# A nanobody against a tick tetratricopeptide repeat protein

The target is the tetratricopeptide repeat protein 21A/21B N-terminal ARM repeat domain-containing protein of the tick Ixodes ricinus, possibly a single domain of it. The site is mostly helical, with leucines set among polar and charged side chains.

Target sequence: MPEALFGKAKCFECSSELTKALEVINQAVVLYSGFVPALLEEMKIHLAMSDWDQMLDSCNRALSQDANCIEALVHIVLHLVCKNGDYKEGSDRLSELLLNLGKS

Starting nanobody: QVQLVESGGGLVQPGGSLRLSCAASGSIVLFRSIGWYRQAPGEQRESVASMRTLRSANYADSVKGRFTISRDNAKNTVALQMNSLKPEDTAVYYCHAELRRSGRSYDYWGQGTQVTVSS

This is the structural model for those sequences.
Amino acid sequence: MPEALFGKAKCFECSSELTKALEVINQAVVLYSGFVPALLEEMKIHLAMSDWDQMLDSCNRALSQDANCIEALVHIVLHLVCKNGDYKEGSDRLSELLLNLGKS
Amino acid sequence: QVQLVESGGGLVQPGGSLRLSCAASGSIVLFRSIGWYRQAPGEQRESVASMRTLRSANYADSVKGRFTISRDNAKNTVALQMNSLKPEDTAVYYCHAELRRSGRSYDYWGQGTQVTVSS
């Protein structure tokens, strides 16, 4: 059950056992590839471990399920700014994201 | 460096359809834009369709309603569905990506794929 694996991963995250949390959430992602909450949790765990490439992969997979996934889009901005140092592109994308939120 | 590889070109009769695909060697969500250009013999290369994150796709007036651009972020591909093809659509079609890095803009081009619309 994806919700059970998700909850177990959250328990490990709360205990700061990030490697165990990642192992559990990966099971959910592998078994239920379209389960966006698990992809987003995997994304957050990778960020906490400073695994930028794996974080970006989780973002891409979440965006394939929901092209307007705000949380994934924010993490793309984090990658641009914090990993790549592309401050102007990151700022431009963040501004576009905020404008779209204001239009909703 | 970013590499772009086009596929799906060919010969088709007027009114027919083709689907072009472009595979990128890097994560396309990091590109400022990705899309398609075309160049017919003796003409300048022109933009056909392009995409940016969170923006509607842009199309040349000559292809609006007939062509549809789409992207698959997980597979790092972008596609161009071309319907109701006309002889004037005959051209080499190029995948193009723009990457902004350290305040600079970098343009990447594929080698092109030939589309011929003829009886």

Numbering runs sequentially along each chain, without antibody conventions. All structures and effects on binding are computed, and none has been tested by experiment. Each trial modifies the best design so far, called the reference, and is compared with it. The starting nanobody has no reliably modelled position on the target.

## Val29 to Thr

Changing the binder's Val29 to Thr, in CDR1, greatly improves predicted binding. The nanobody now docks convincingly, with Thr29 resting against and hydrogen bonding to target Asn60, while its backbone bonds to target Arg93. Threonine keeps valine's branched shape but adds a hydroxyl, which probably suits the asparagine amide. This becomes the reference.

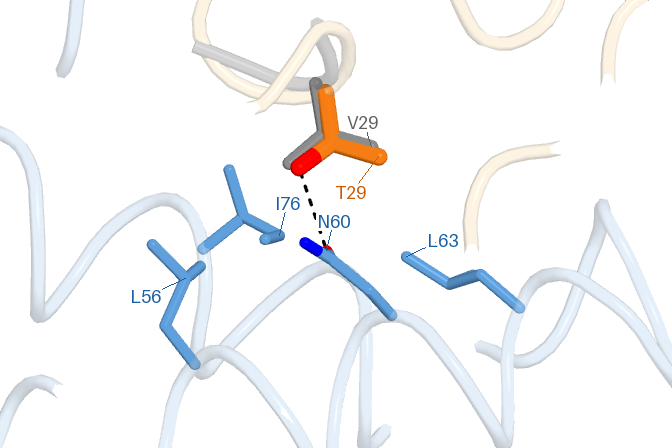
Val29 to Thr near target Leu56, Asn60, Leu63 and Ile76, with the old side chain gray, the new one orange and target residues blue. Each close-up shows one of several predicted models, with close polar atoms joined by dashes; the description keeps to bonds found in a majority of the models.

## Leu30 to Gly

With the binder's Leu30 changed to Gly, the design ranks far lower. This CDR1 leucine lies against target Leu56, His79 and Leu80, and its backbone hydrogen bonds to target Arg93. Glycine leaves no dependable docking, plausibly because it vacates the hydrophobic patch and loosens the loop.

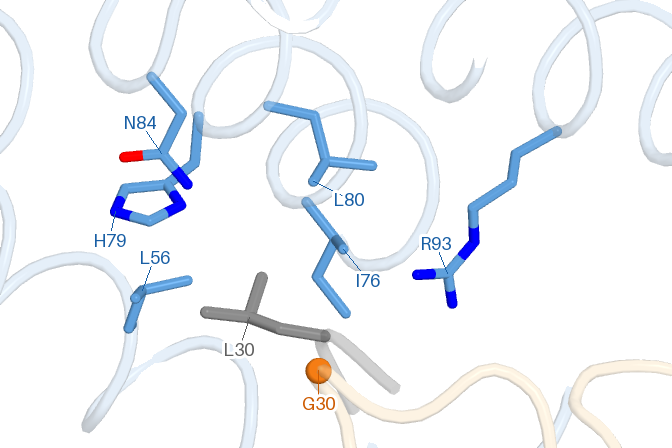
Leu30 to Gly beside target Leu56, His79, Leu80 and Arg93.

## Leu30 to Val and Arg55 to Asn

Changing binder Leu30 to Val and Arg55 to Asn sharply reduces predicted binding, leaving the placement uncertain. Valine may be too short for the leucine's patch. Arg55, in CDR2, only grazes target Glu96, but its share of the loss cannot be separated.

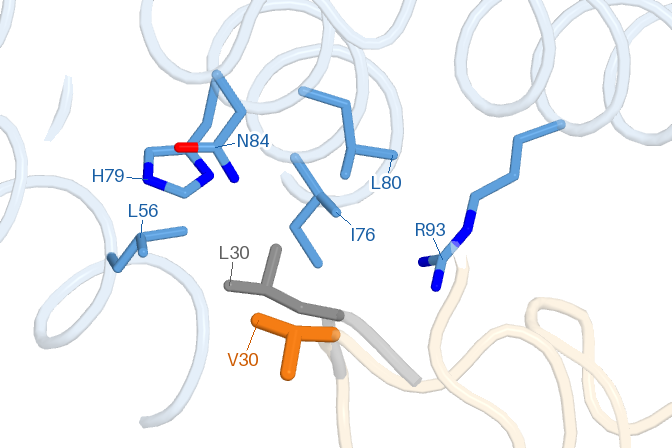
Leu30 to Val beside target Leu56, His79 and Leu80.

## Leu54 to Tyr

When binder Leu54 in CDR2 becomes Tyr, the modelled interface deteriorates. Leucine nestles against target Leu73, Leu97 and Asn100. Tyrosine packs against target Leu73, Arg93 and Glu96, and makes hydrogen bonds to the backbone of target Leu73 and, through its own backbone, to target Asn100. These apparently do not repay the loss of leucine's fit.

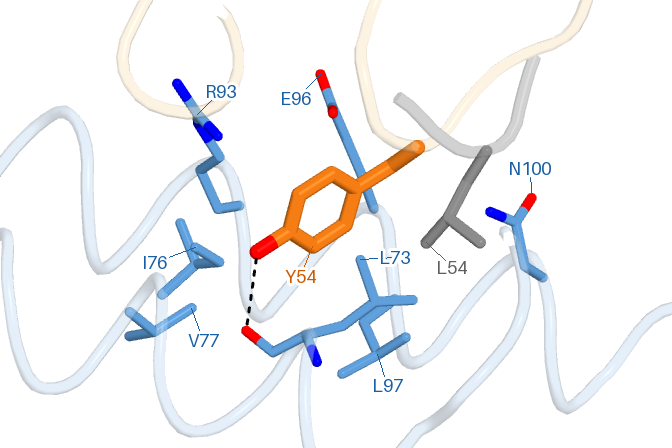
Leu54 to Tyr among target Leu73, Arg93, Glu96, Leu97 and Asn100.

## Leu30 to Asp and Arg100 to Ser

The binder with Leu30 to Asp and Arg100 to Ser ranks far lower and has no settled orientation. Aspartate brings charge to a largely nonpolar patch. Serine cannot reproduce the salt bridge from Arg100, in CDR3, to target Asp92. Either could contribute.

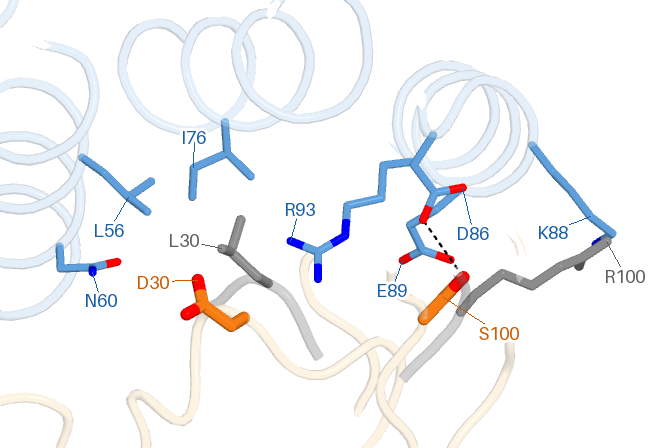
Leu30 to Asp and Arg100 to Ser, with target Leu56, Ile76, Glu89 and Arg93.

## Leu30 to Met and Arg101 to Ile

Changing binder Leu30 to Met and Arg101 to Ile greatly reduces predicted binding, and docking becomes unreliable. Methionine is hydrophobic but unbranched and more flexible than leucine, while isoleucine gives up the CDR3 salt bridge to target Asp86. The pair does not isolate either effect.

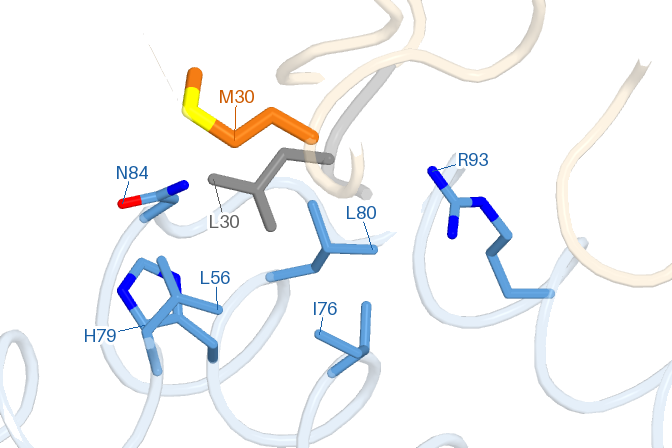
Leu30 to Met, laid onto the reference pose, beside target Leu56, His79 and Leu80.

## Phe31 to Gln and Arg52 to Tyr

With binder Phe31 changed to Gln and Arg52 to Tyr, the modelled interface deteriorates severely, and no trustworthy complex emerges. Phe31, in CDR1, bonds to target Arg93 through its backbone, which glutamine could in principle also do. Tyrosine, however, cannot keep the salt bridge between CDR2's Arg52 and target Glu96, one possible cause.

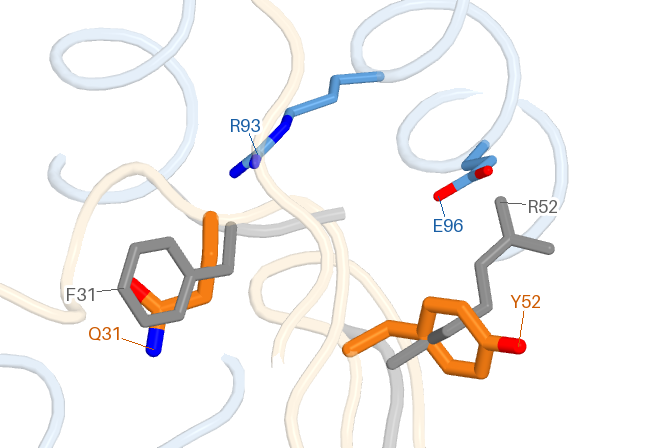
Phe31 to Gln and Arg52 to Tyr, with target Arg93 and Glu96.

## Arg32 to Leu and Arg52 to Asn

Changing binder Arg32 to Leu and Arg52 to Asn ranks the design far lower, with its position unresolved. Arg32, in CDR1, forms salt bridges with target Glu89 and Asp92, and Arg52 with target Glu96. Neutral replacements probably leave this acidic stretch poorly matched.

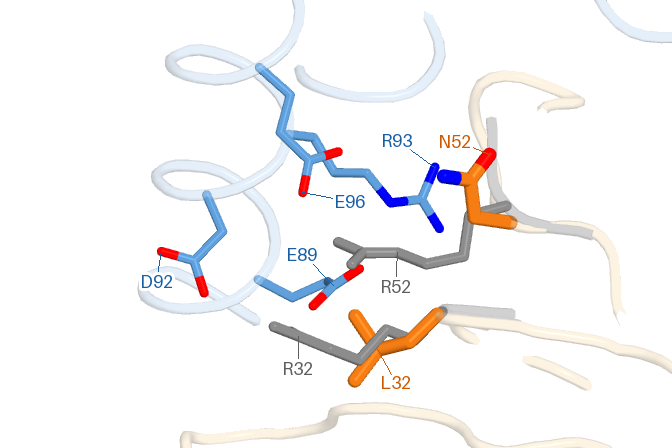
Arg32 to Leu and Arg52 to Asn, laid onto the reference pose, with target Glu89, Asp92 and Glu96.

## Arg32 to Asn and Arg55 to Lys

For binder Arg32 to Asn with Arg55 to Lys, predicted binding is greatly reduced and the docking is again doubtful. Lysine preserves the charge at a marginal contact, so the likelier cause is asparagine, which is short and neutral where arginine reaches target Glu89 and Asp92.

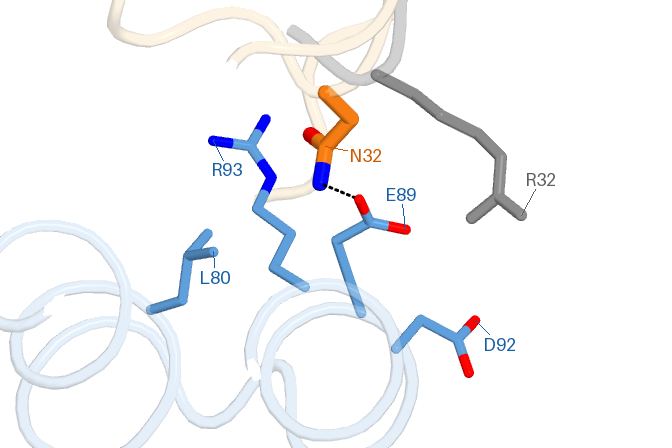
Arg32 to Asn near target Glu89, Asp92 and Arg93.

## Phe31 to Leu and Leu54 to Phe

When binder Phe31 becomes Leu and Leu54 becomes Phe, the design ranks lower. Leu31 retains the backbone bond to target Arg93. Phe54 keeps target Leu73 and Leu97 as neighbours and spreads onto target Val77, Arg93 and Glu96. As with tyrosine, a ring may fit awkwardly here, though position 31 could also be responsible.

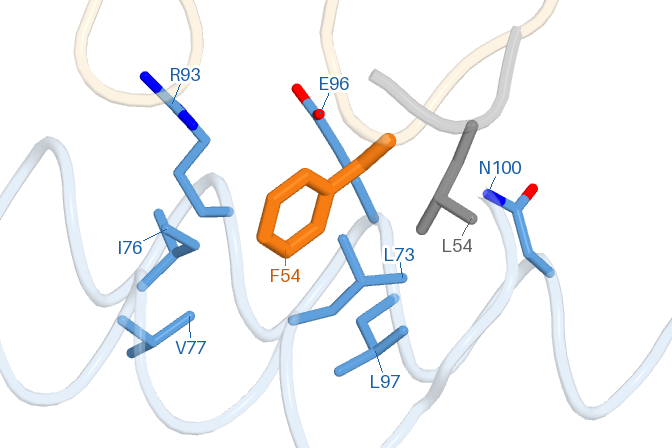
Leu54 to Phe among target Leu73, Val77, Arg93, Glu96 and Leu97.

## Phe31 to Tyr and Arg100 to Gln

Changing binder Phe31 to Tyr and Arg100 to Gln improves predicted binding. Tyr31 keeps the backbone bond to target Arg93, and Gln100 still leans on target Glu89. Yet the salt bridges from binder position 100 to target Asp92 and from binder Arg101 to target Asp86 disappear. The contacts do not explain the gain, and both changes enter the reference together.

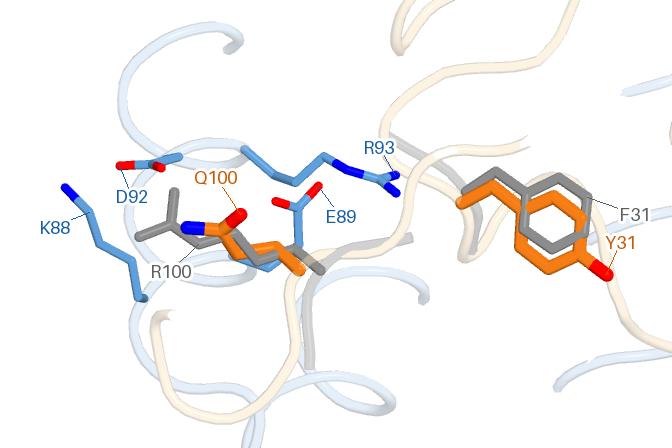
Arg100 to Gln and Phe31 to Tyr, with target Glu89, Asp92 and Arg93.

## Leu30 to Ile

With binder Leu30 changed to Ile, the modelled interface deteriorates. Isoleucine keeps the same partners, target Leu56, His79, Leu80 and Arg93, and binder Asn73 gains packing against target Asn60. The contacts show no loss, but branching nearer the backbone may fit the patch less well.

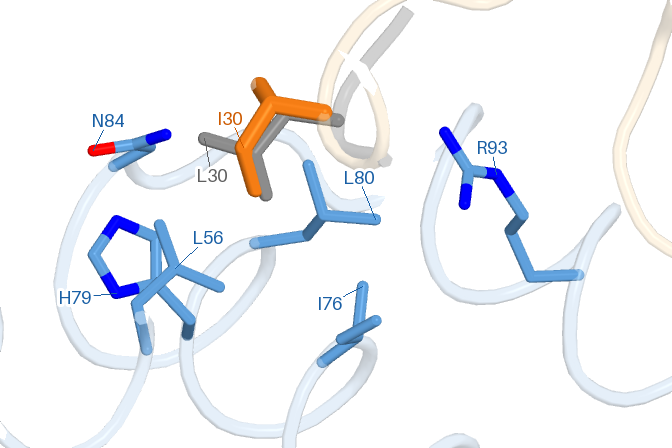
Leu30 to Ile beside target Leu56, His79, Leu80 and Arg93.

## Ser27 to Asn

Changing binder Ser27 to Asn, in CDR1, sharply reduces predicted binding. Both residues touch target Leu56 and hydrogen bond to target Asn60, but their neighbours rearrange. Binder Thr29 loses its packing against target Asn60 and Ile76, while framework Asn73 trades packing on target Leu63 for packing and a backbone bond at target Asn60. The larger side chain may unsettle the loop.

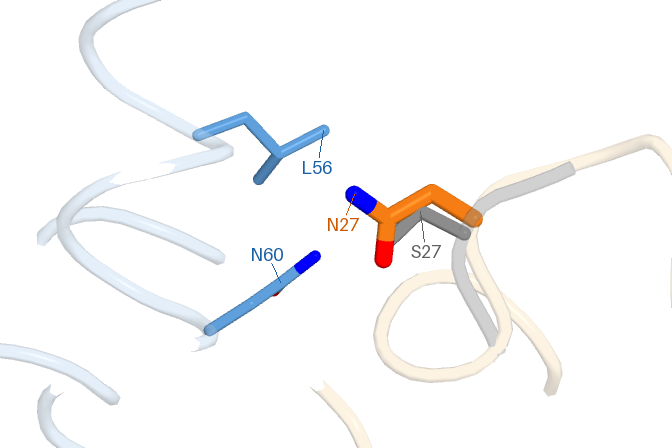
Ser27 to Asn beside target Leu56 and Asn60.

## Tyr31 to Gly

The binder with Tyr31 changed to Gly ranks far lower and cannot be placed with confidence. Tyrosine contacts target Arg93 only through its backbone, so its side chain may matter indirectly, by holding CDR1 in a shape that flexible glycine cannot sustain.

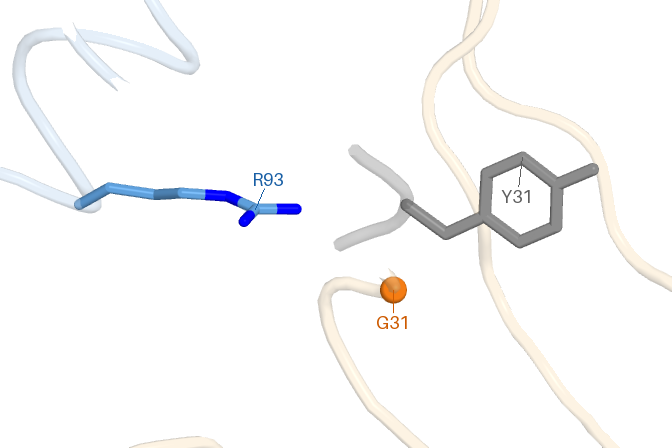
Tyr31 to Gly near target Arg93.

## Tyr31 to Val and Gly103 to Asn

When binder Tyr31 becomes Val and Gly103 becomes Asn, predicted binding is greatly reduced. The backbone bond to target Arg93 survives, CDR3 position 103 still just brushes target Lys88, and binder Arg101 regains its salt bridge to target Asp86. These contacts do not account for the decline, which may reflect loop shape.

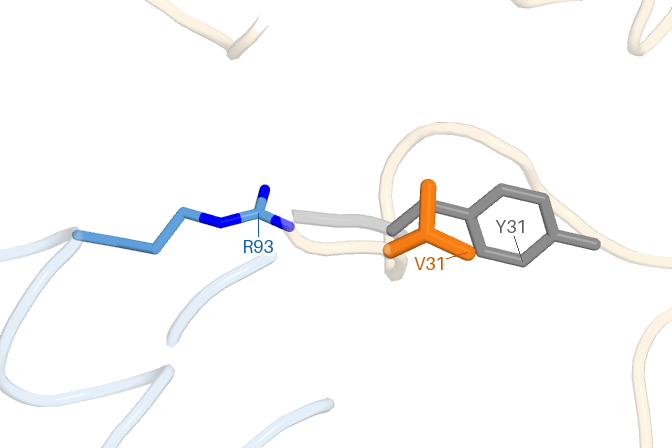
Tyr31 to Val near target Arg93.

## Arg32 to Leu and Leu54 to Met

With binder Arg32 changed to Leu and Leu54 to Met, the modelled interface deteriorates severely and loses any clear arrangement. Methionine could plausibly preserve contact with target Leu73, but leucine cannot form salt bridges with target Glu89 and Asp92. Suspicion again falls on losing Arg32, although that change is not isolated.

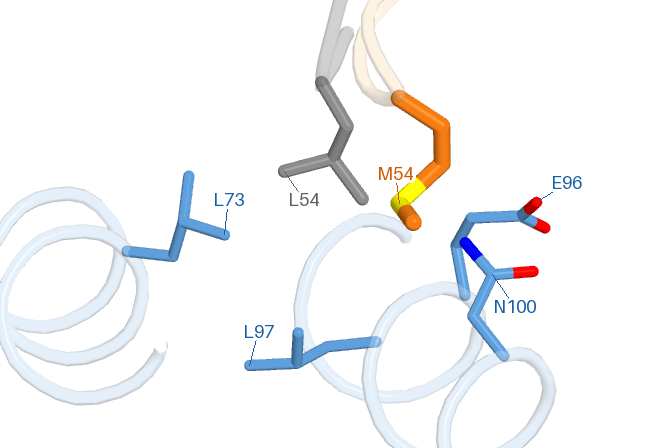
Leu54 to Met, laid onto the reference pose, near target Leu73, Leu97 and Asn100.

## Arg55 to Gly and Ser56 to Lys

Changing binder Arg55 to Gly and Ser56 to Lys ranks the design higher. Neither CDR2 position has lasting contact with the target, before or after. Elsewhere, binder Asn73 gains packing against target Asn60, and binder Arg52 approaches the like-charged target Arg93. The benefit is presumably indirect, perhaps through the loop's turn. Both changes join the reference.

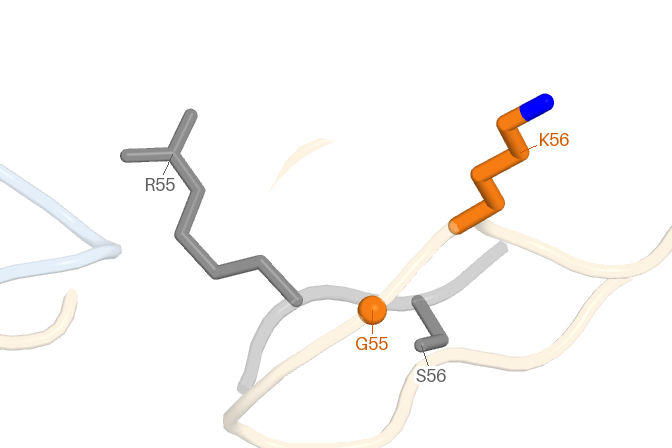
Arg55 to Gly and Ser56 to Lys, with the old binder laid onto the new pose and no target residue near enough to draw.

## Ser27 to His

With binder Ser27 changed to His, predicted binding is reduced. Histidine keeps serine's contacts with target Leu56 and Asn60, but binder Asn73 loses its hydrogen bond to the backbone of target Leu63. As with asparagine, extra bulk seems to disturb neighbouring contacts.

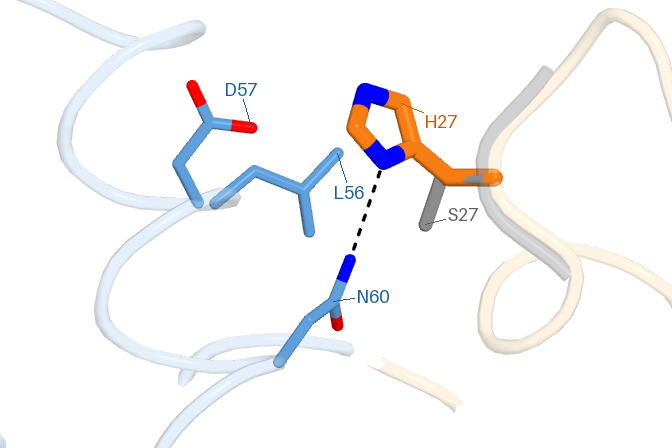
Ser27 to His beside target Leu56, Asp57 and Asn60.

## Leu30 to Glu

Changing binder Leu30 to Glu ranks the design far lower, with no credible docking. A carboxylate is costly to remove from water and is probably a poor substitute for leucine against target Leu56, His79 and Leu80.

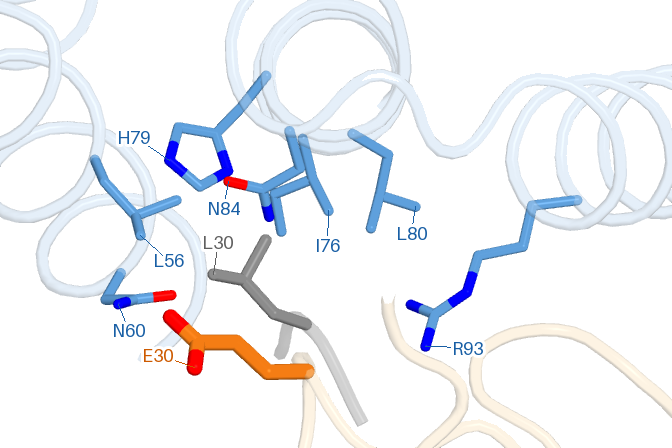
Leu30 to Glu beside target Leu56, His79, Leu80 and Arg93.

## The resulting design

The best design carries Val29 to Thr, Phe31 to Tyr, Arg55 to Gly, Ser56 to Lys and Arg100 to Gln. It ranks far above the start, and its interface is predicted with confidence.

Final nanobody: QVQLVESGGGLVQPGGSLRLSCAASGSITLYRSIGWYRQAPGEQRESVASMRTLGKANYADSVKGRFTISRDNAKNTVALQMNSLKPEDTAVYYCHAELQRSGRSYDYWGQGTQVTVSS

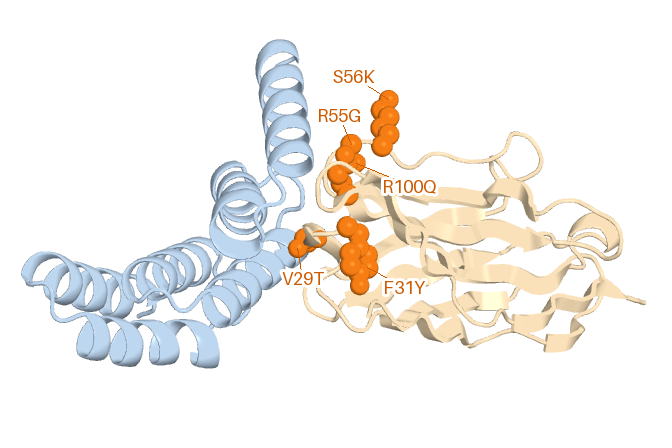
The final complex, with the target pale blue, the binder pale orange and side chains that differ from the start as orange spheres.

## What the target wants from a binder

The predictions favor an interface centred on CDR1. Small, polar Ser27 and Thr29 of the binder hydrogen bond to target Asn60, while binder Leu30 covers target Leu56, His79 and Leu80. The backbone of binder residues 29 to 31 engages target Arg93, and an aromatic residue at 31 appears to support that arrangement.

Binder Leu54 suits target Leu73, Leu97 and Asn100. Binder Arg32 complements target Glu89 and Asp92, and binder Arg52 pairs with target Glu96, though neither arginine is tested alone. Framework residues Asp72, Asn73 and Ala74 add contacts along target Asn60 to Ser64. Binder Gln100 rests on target Glu89, and the CDR3 salt bridges appear dispensable.

In the binder, the predictions argue against enlarging Ser27, replacing Leu30 even with its isomer, putting glycine at 31 or a ring at 54, and removing the charge at 32 or 52. They favor a close fit over simply adding hydrogen bonds or salt bridges.